# Substitutions in a minibinder against D-alanine--poly(phosphoribitol) ligase subunit 2

The target is D-alanine--poly(phosphoribitol) ligase subunit 2 from Chloroflexota.

Target sequence: MSDWNATRDTIRDFLLTKLIRNPRLKLGDTDPLITGGLIDSFSLVEVQLFIEEKYGFRPADIDMTVETMDTLKQMVDYVEANRPQ

Starting minibinder: SLTLAERRFYRYYRLIRGALERGELDAMLTEEEAESFIRYLRDVRREYGDDPEIVEKAEELIEILREWLRERRRARQ

All structures and binding effects described here are computed, and none has been tested by experiment.

## Round 1: R11Y and E33Q

Binder R11 lies against target V45, Q48, L49 and the like-charged R58, hydrogen bonding to Q48 and forming a salt bridge with E52. Binder E33 sits near another acid, target D40. Versus the starting design, the double substitution is predicted to bind about equally well, so the start remains the incumbent, the best design so far.

Y11 covers the same patch and hydrogen bonds to E52, while Q33 hydrogen bonds to D40. Relief of charge repulsion may be offset by the lost salt bridge.

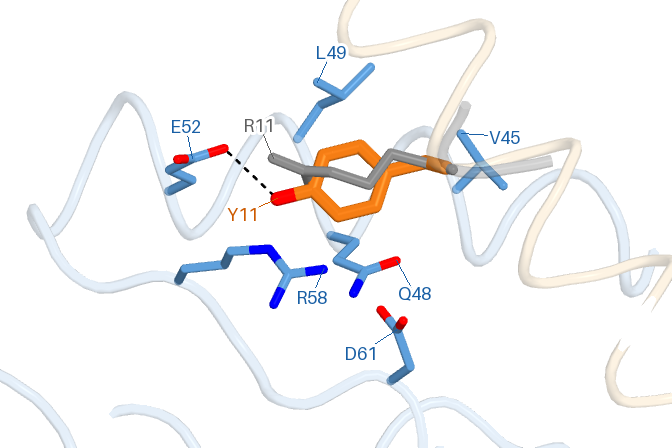
R11Y beside target V45, Q48, L49, E52 and R58, with the old side chain gray, the new one orange and target residues blue. These views use one predicted model apiece and draw its polar contacts as dashes; only those that persist from model to model count as bonds in the text.

## Round 2: R11Q and R14H

Binder R11, the partner of target E52, changes along with R14, which forms a salt bridge with target D61 near R58. With both substitutions applied, binding is presumably reduced.

The variant cannot be placed reliably on the target. Shortening both arginines and removing their charge may weaken the hold on these acids.

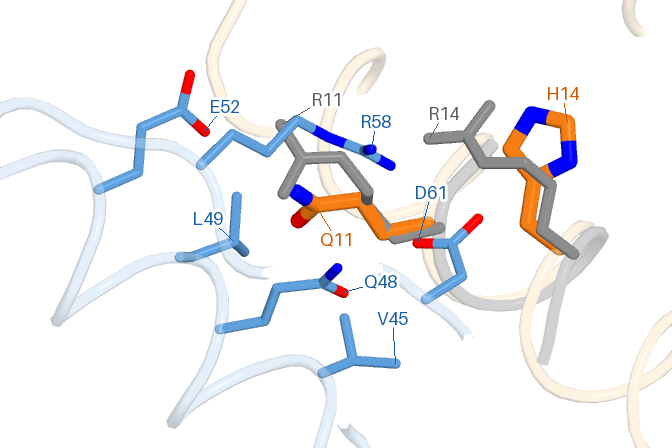
R11Q and R14H with target Q48, E52, R58 and D61.

## Round 3: I16V, R22F and E33G

Binder I16 touches target F42, R22 rests against target I62, and E33 neighbors target D40. Predicted binding by the triple variant trails that of the incumbent.

Its docking is uncertain, and no single substitution can be blamed. Valine offers less nonpolar surface, and glycine could loosen the binder's third helix.

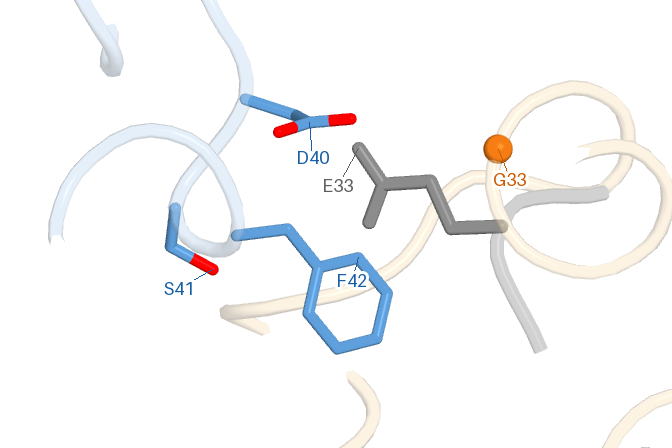
E33G near target D40, S41 and F42.

## Round 4: R7K

Binder R7, on the first helix, only grazes target L49. Versus the incumbent, R7K is predicted to bind better, and it becomes the new incumbent.

K7 settles against L49, and elsewhere binder M28 gains side-chain contact with target S41. Lysine keeps the positive charge, and its slimmer, flexible chain probably fits more easily along the leucine.

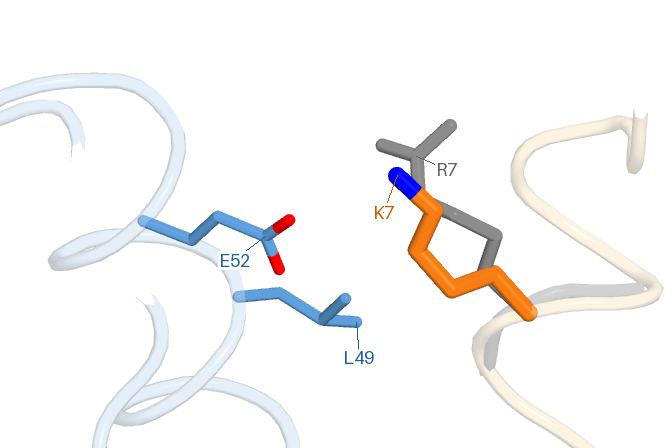
R7K beside target L49 and E52.

## Round 5: L29Y

Binder L29 sits in a loop and leans on target F42. With L29Y applied, binding is presumably much reduced.

No dependable bound arrangement emerges. The loss belongs to this substitution alone, which suggests that a large, rigid ring with a polar tip cannot stand in for leucine here.

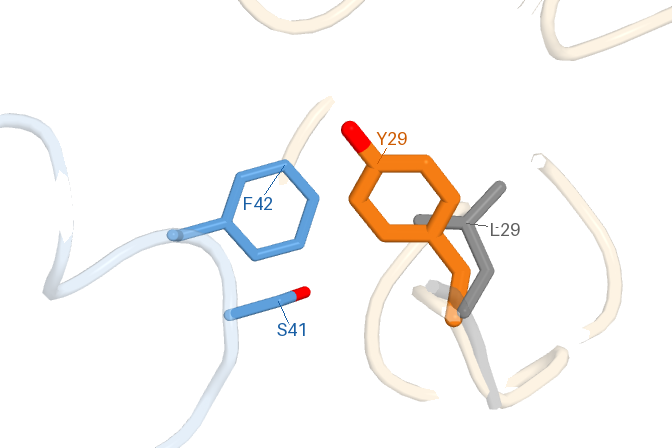
L29Y next to target S41 and F42.

## Round 6: I16F and M28T

Binder I16 contacts target F42, while M28 touches S41 and F42 and makes a backbone hydrogen bond to S41. Predicted binding by this variant falls far behind that of the incumbent.

The model leaves its position unresolved. Phenylalanine may crowd the area around F42, or threonine may lack methionine's reach.

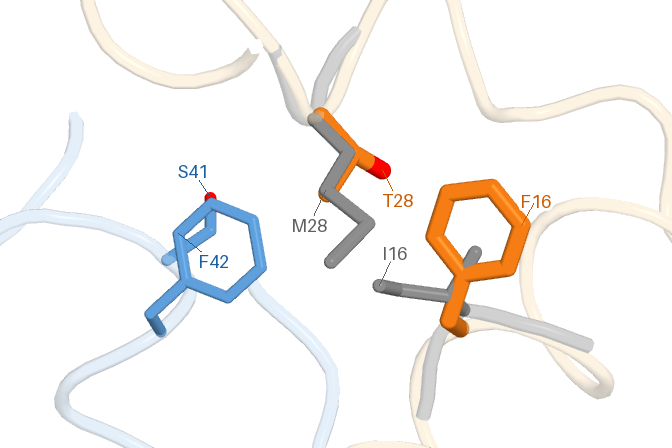
M28T and I16F near target S41 and F42, with the variant laid onto the earlier design's pose.

## Round 7: L4I, R11Y and L15F

Binder L4 brushes target L49, R11 spans the patch around target Q48, E52 and R58, and L15 touches target F42 and V45. Versus the incumbent, the trio is predicted to bind better, and all three substitutions join K7.

F15 spreads across target S41, F42, L44 and V45. Y11 lies against Q48, L49 and R58 and hydrogen bonds to E52 and R58. I4 makes no lasting contact, and binder M28 slips off F42. Broader aromatic coverage is a plausible explanation, though no substitution can claim the gain alone.

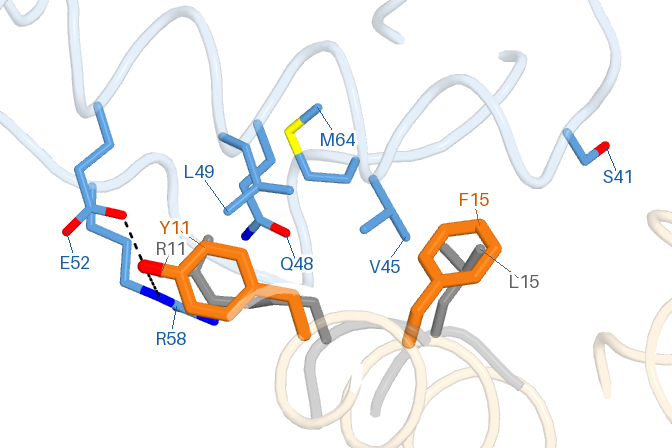
R11Y and L15F with target S41, V45, Q48, L49, E52 and R58.

## Round 8: G18R and E33Q

Binder G18 makes no lasting target contact, and E33 still faces the like charge of target D40. With both substitutions applied, binding is presumably enhanced, and the variant takes over as incumbent.

R18 reaches target D61, resting against it and hydrogen bonding to its backbone, while Q33 hydrogen bonds to D40. Elsewhere, binder K7 gains a salt bridge with target E53 and M28 returns to F42. The Y11 hydrogen bond to target R58, the F15 contact with L44 and the M28 backbone bond to S41 disappear. Added reach and reduced repulsion could both help, but their shares are unknown.

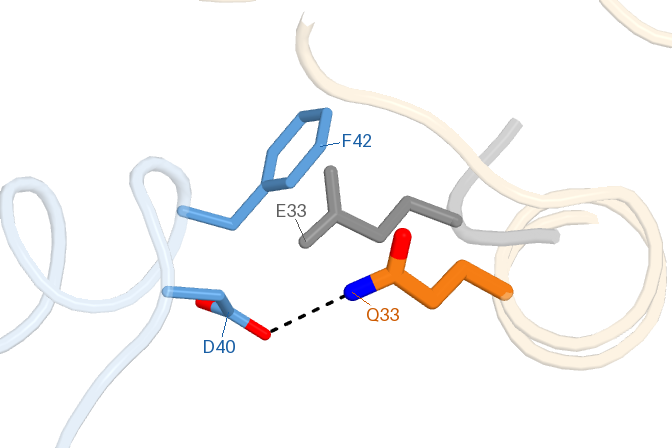
E33Q beside target D40 and F42.

## Round 9: L29D and F37S

Binder L29 and F37 both lie against target F42. Predicted binding by the double variant trails that of the incumbent by a wide margin.

D29 loses contact with the target and S37 scarcely reaches F42. Binder Q33 now touches that ring, but Y12 loses its hold on target V45 and E46, and K7 leaves L49. Stripping nonpolar cover from F42 seems to unsettle the wider interface.

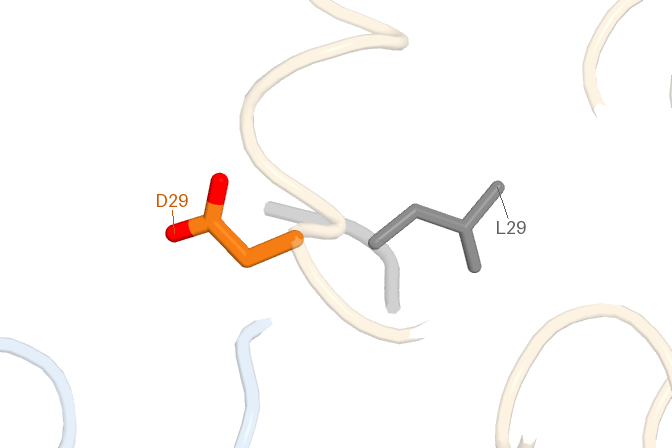
L29D, with the old binder laid onto the new pose and no target residue close enough to be drawn.

## Round 10: R14H, I16V and R66E

Binder R14 pairs with target D61, I16 now only skims target F42, and R66, on the fourth helix, has no steady partner on the target. Versus the incumbent, this combination is predicted to bind worse.

H14 hardly reaches D61, V16 touches F42, and E66 stays out of the interface. Binder K7 also loses its salt bridge with target E53. The weakened charge pairing is a likely cause.

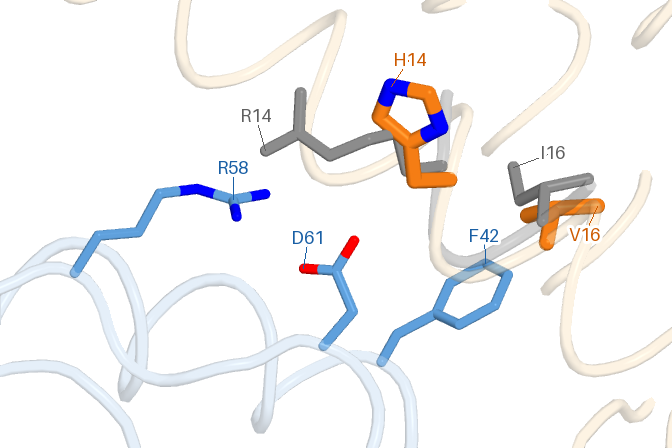
R14H and I16V with target F42, R58 and D61.

## Round 11: R14H

Binder R14, which bridges to target D61 despite the nearby positive R58, now changes alone. With R14H applied, binding is presumably reduced.

The shorter, mostly neutral histidine only brushes D61, and binder R18 no longer rests against that residue. Binder Y11 regains its hydrogen bond to target R58, evidently without making up the difference. Arginine's salt bridge appears to be worth the neighboring repulsion.

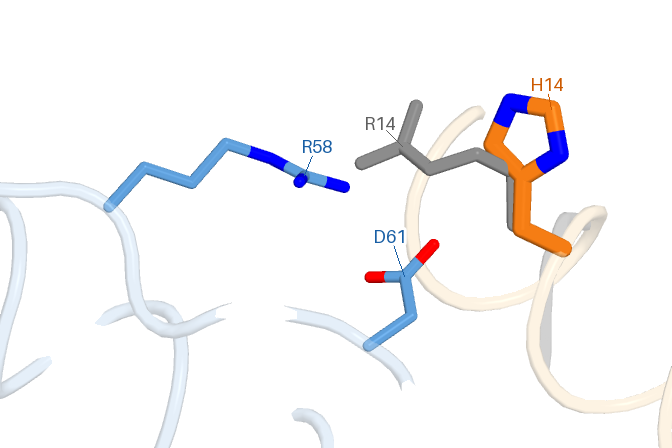
R14H between target R58 and D61.

## Round 12: L29E

Binder L29 supplies a nonpolar surface for target F42. Predicted binding by the L29E variant falls short of the incumbent's.

E29 still touches F42, so contact alone is not enough. A carboxylate is probably a poor neighbor for the ring and for nearby target D40. Given the tyrosine result too, this position seems to prefer a moderately sized aliphatic side chain.

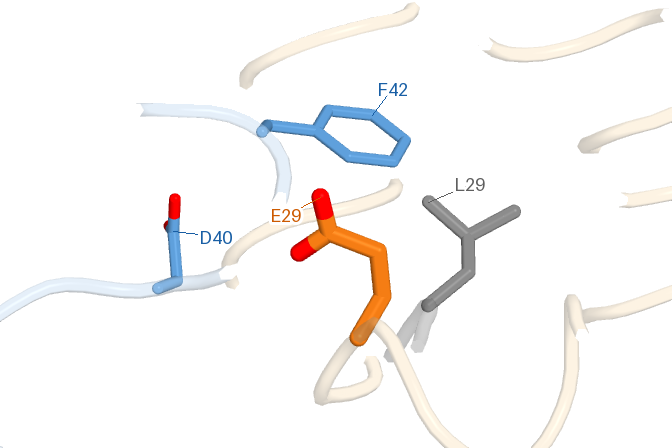
L29E near target D40 and F42.

## Round 13: I4Y

In the incumbent, binder I4 touches target L49 and E53. Versus that design, I4Y is predicted to bind worse.

Y4 keeps L49 but loses E53. Elsewhere, binder Y11 hydrogen bonds to target R58 and R18 reaches I62, yet these additions do not compensate. Compact isoleucine may fit this end of the helix better than a long aromatic group.

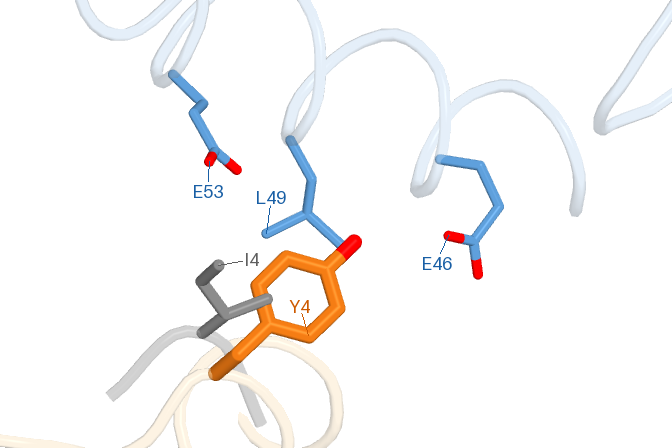
I4Y with target E46, L49 and E53.

## Round 14: R14H and L29E

Binder R14 holds target D61, and L29 rests on target F42. With the two substitutions combined, binding is presumably reduced.

H14 makes only glancing contact with D61, E29 stays against F42, and binder K7 loses its bridge to target E53. Each substitution is unfavorable alone, and neither rescues the other.

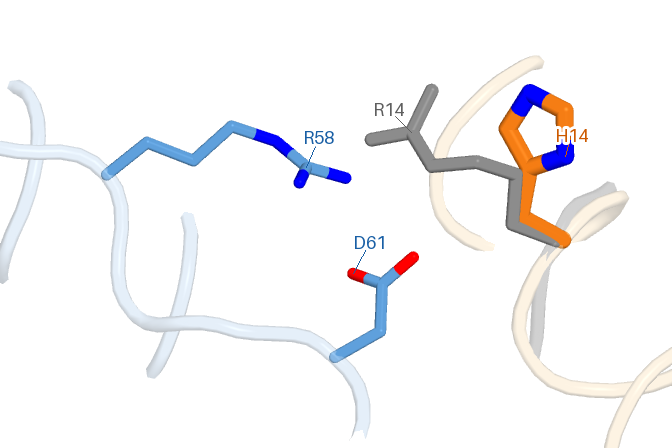
R14H near target R58 and D61.

## Round 15: R14H, L29E and D51N

Binder R14 and L29 contact target D61 and F42 respectively, while binder D51 lies in a loop with no lasting target contact. Predicted binding by this variant lags far behind the incumbent's.

H14 again scarcely meets D61, and E29 now leaves F42. Only D51N distinguishes this variant from the previous one, but N51 is also off the interface. Its effect may be indirect, and the contacts do not show how it arises.

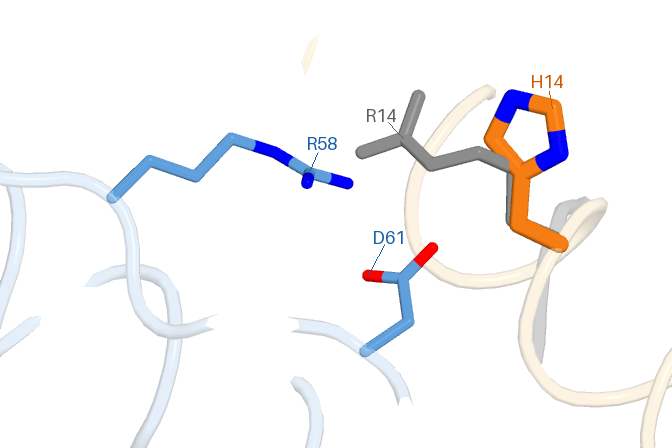
R14H alongside target R58 and D61.

## Round 16: L20Y and L29E

Binder L20 has no steady contact with the target, whereas L29 touches target F42. Versus the incumbent, the pair is predicted to bind worse.

Y20 finds no partner and E29 remains on F42. Binder M28 recovers its backbone hydrogen bond to target S41, and Q33 nestles against D40. L29E could account for the decline by itself, leaving the effect of L20Y unclear.

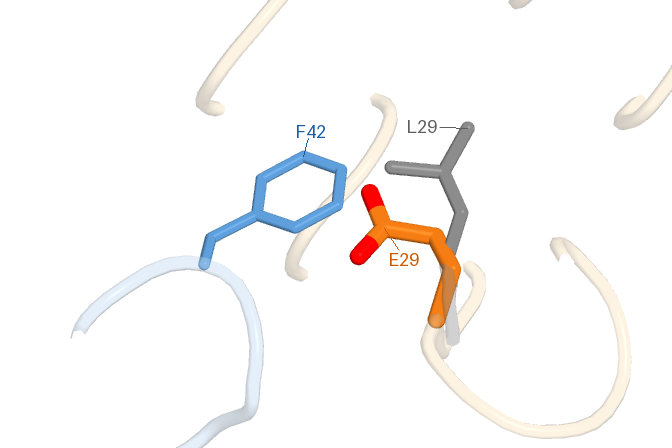
L29E beside target F42.

## Round 17: Y11F, R18M and M28F

Binder Y11 lies along target Q48, L49 and R58 and hydrogen bonds to E52. Binder R18 bonds to the backbone of target D61, and M28 touches target S41 and F42. With all three substitutions applied, binding is presumably sharply reduced.

F11 keeps the surface contacts but lacks the hydroxyl for E52. M18 touches D61 and I62 without a hydrogen bond, and F28 retains only S41. Extra hydrophobicity apparently cannot replace the lost hydrogen bonds and F42 contact, though the individual costs are unknown.

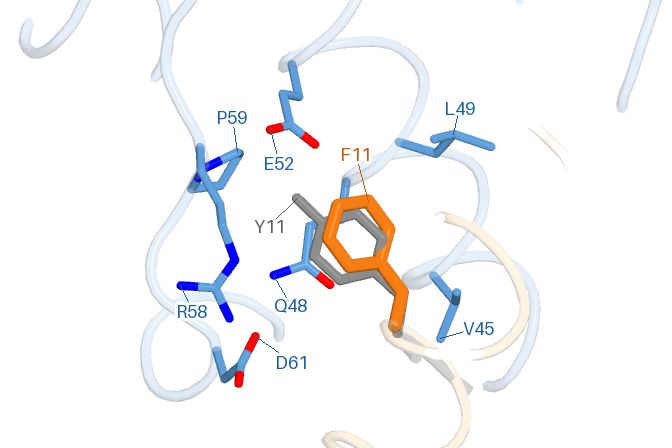
Y11F with target Q48, L49, E52 and R58.

## Round 18: F15W and R18A

Binder F15 covers target S41, F42 and V45, and R18 holds target D61. Predicted binding by this variant is far weaker than the incumbent's.

W15 touches F42, L44 and V45 but loses S41, A18 makes no stable contact, and binder L29 comes away from F42. The larger ring may displace its neighbors, the missing hold on D61 may matter, or both.

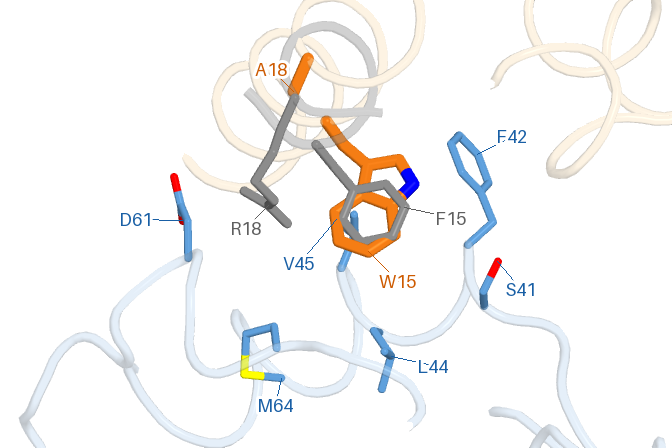
F15W and R18A with target S41, F42, L44, V45 and D61.

## The resulting design

The best design overall is the incumbent from round 8, carrying L4I, R7K, R11Y, L15F, G18R and E33Q. It is predicted to bind far better than the start, with a confidently modeled interface.

Final sequence: SLTIAEKRFYYYYRFIRRALERGELDAMLTEEQAESFIRYLRDVRREYGDDPEIVEKAEELIEILREWLRERRRARQ

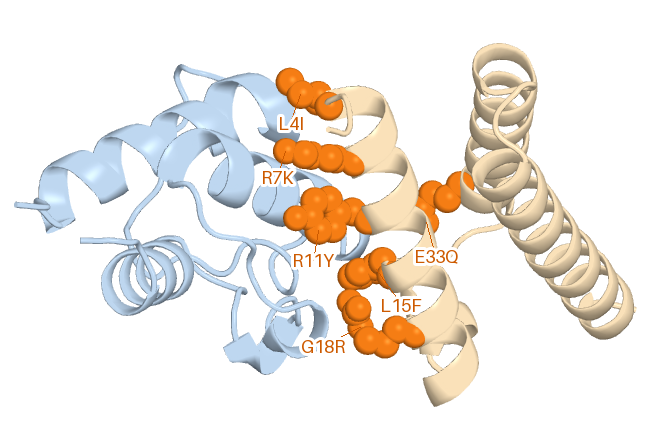
The whole final complex, with the target pale blue, the binder pale orange and side chains that differ from the start as orange spheres.

## What this target wants from a binder

The predictions favor nonpolar cover for target F42, supplied by binder F15, M28, L29 and F37, with F15 extending to S41 and V45. Leucine is preferred to tyrosine or glutamate at binder position 29. Along target L49, compact I4 and slender K7 fare better than tyrosine and arginine, respectively.

Around these nonpolar patches, the models favor matched polar partners. Binder K7 forms a salt bridge with target E53, R8 with E46, and R14 with D61. Binder Y11 and Y12 combine aromatic surface with hydrogen bonds to target E52 and E46. Binder R18 reaches the backbone of target D61, and neutral Q33 bonds to D40. The support for K7, R14, L29 and I4 comes from single substitutions, whereas Y11, F15, R18 and Q33 are supported only in combinations.

The predictions argue against placing acids beside target F42, shortening binder R14 to histidine, and combining changes that trade hydrogen bonds for nonpolar bulk. Larger rings are no general remedy, since the favored side chains are those that match the space and charge of their own patch of the target.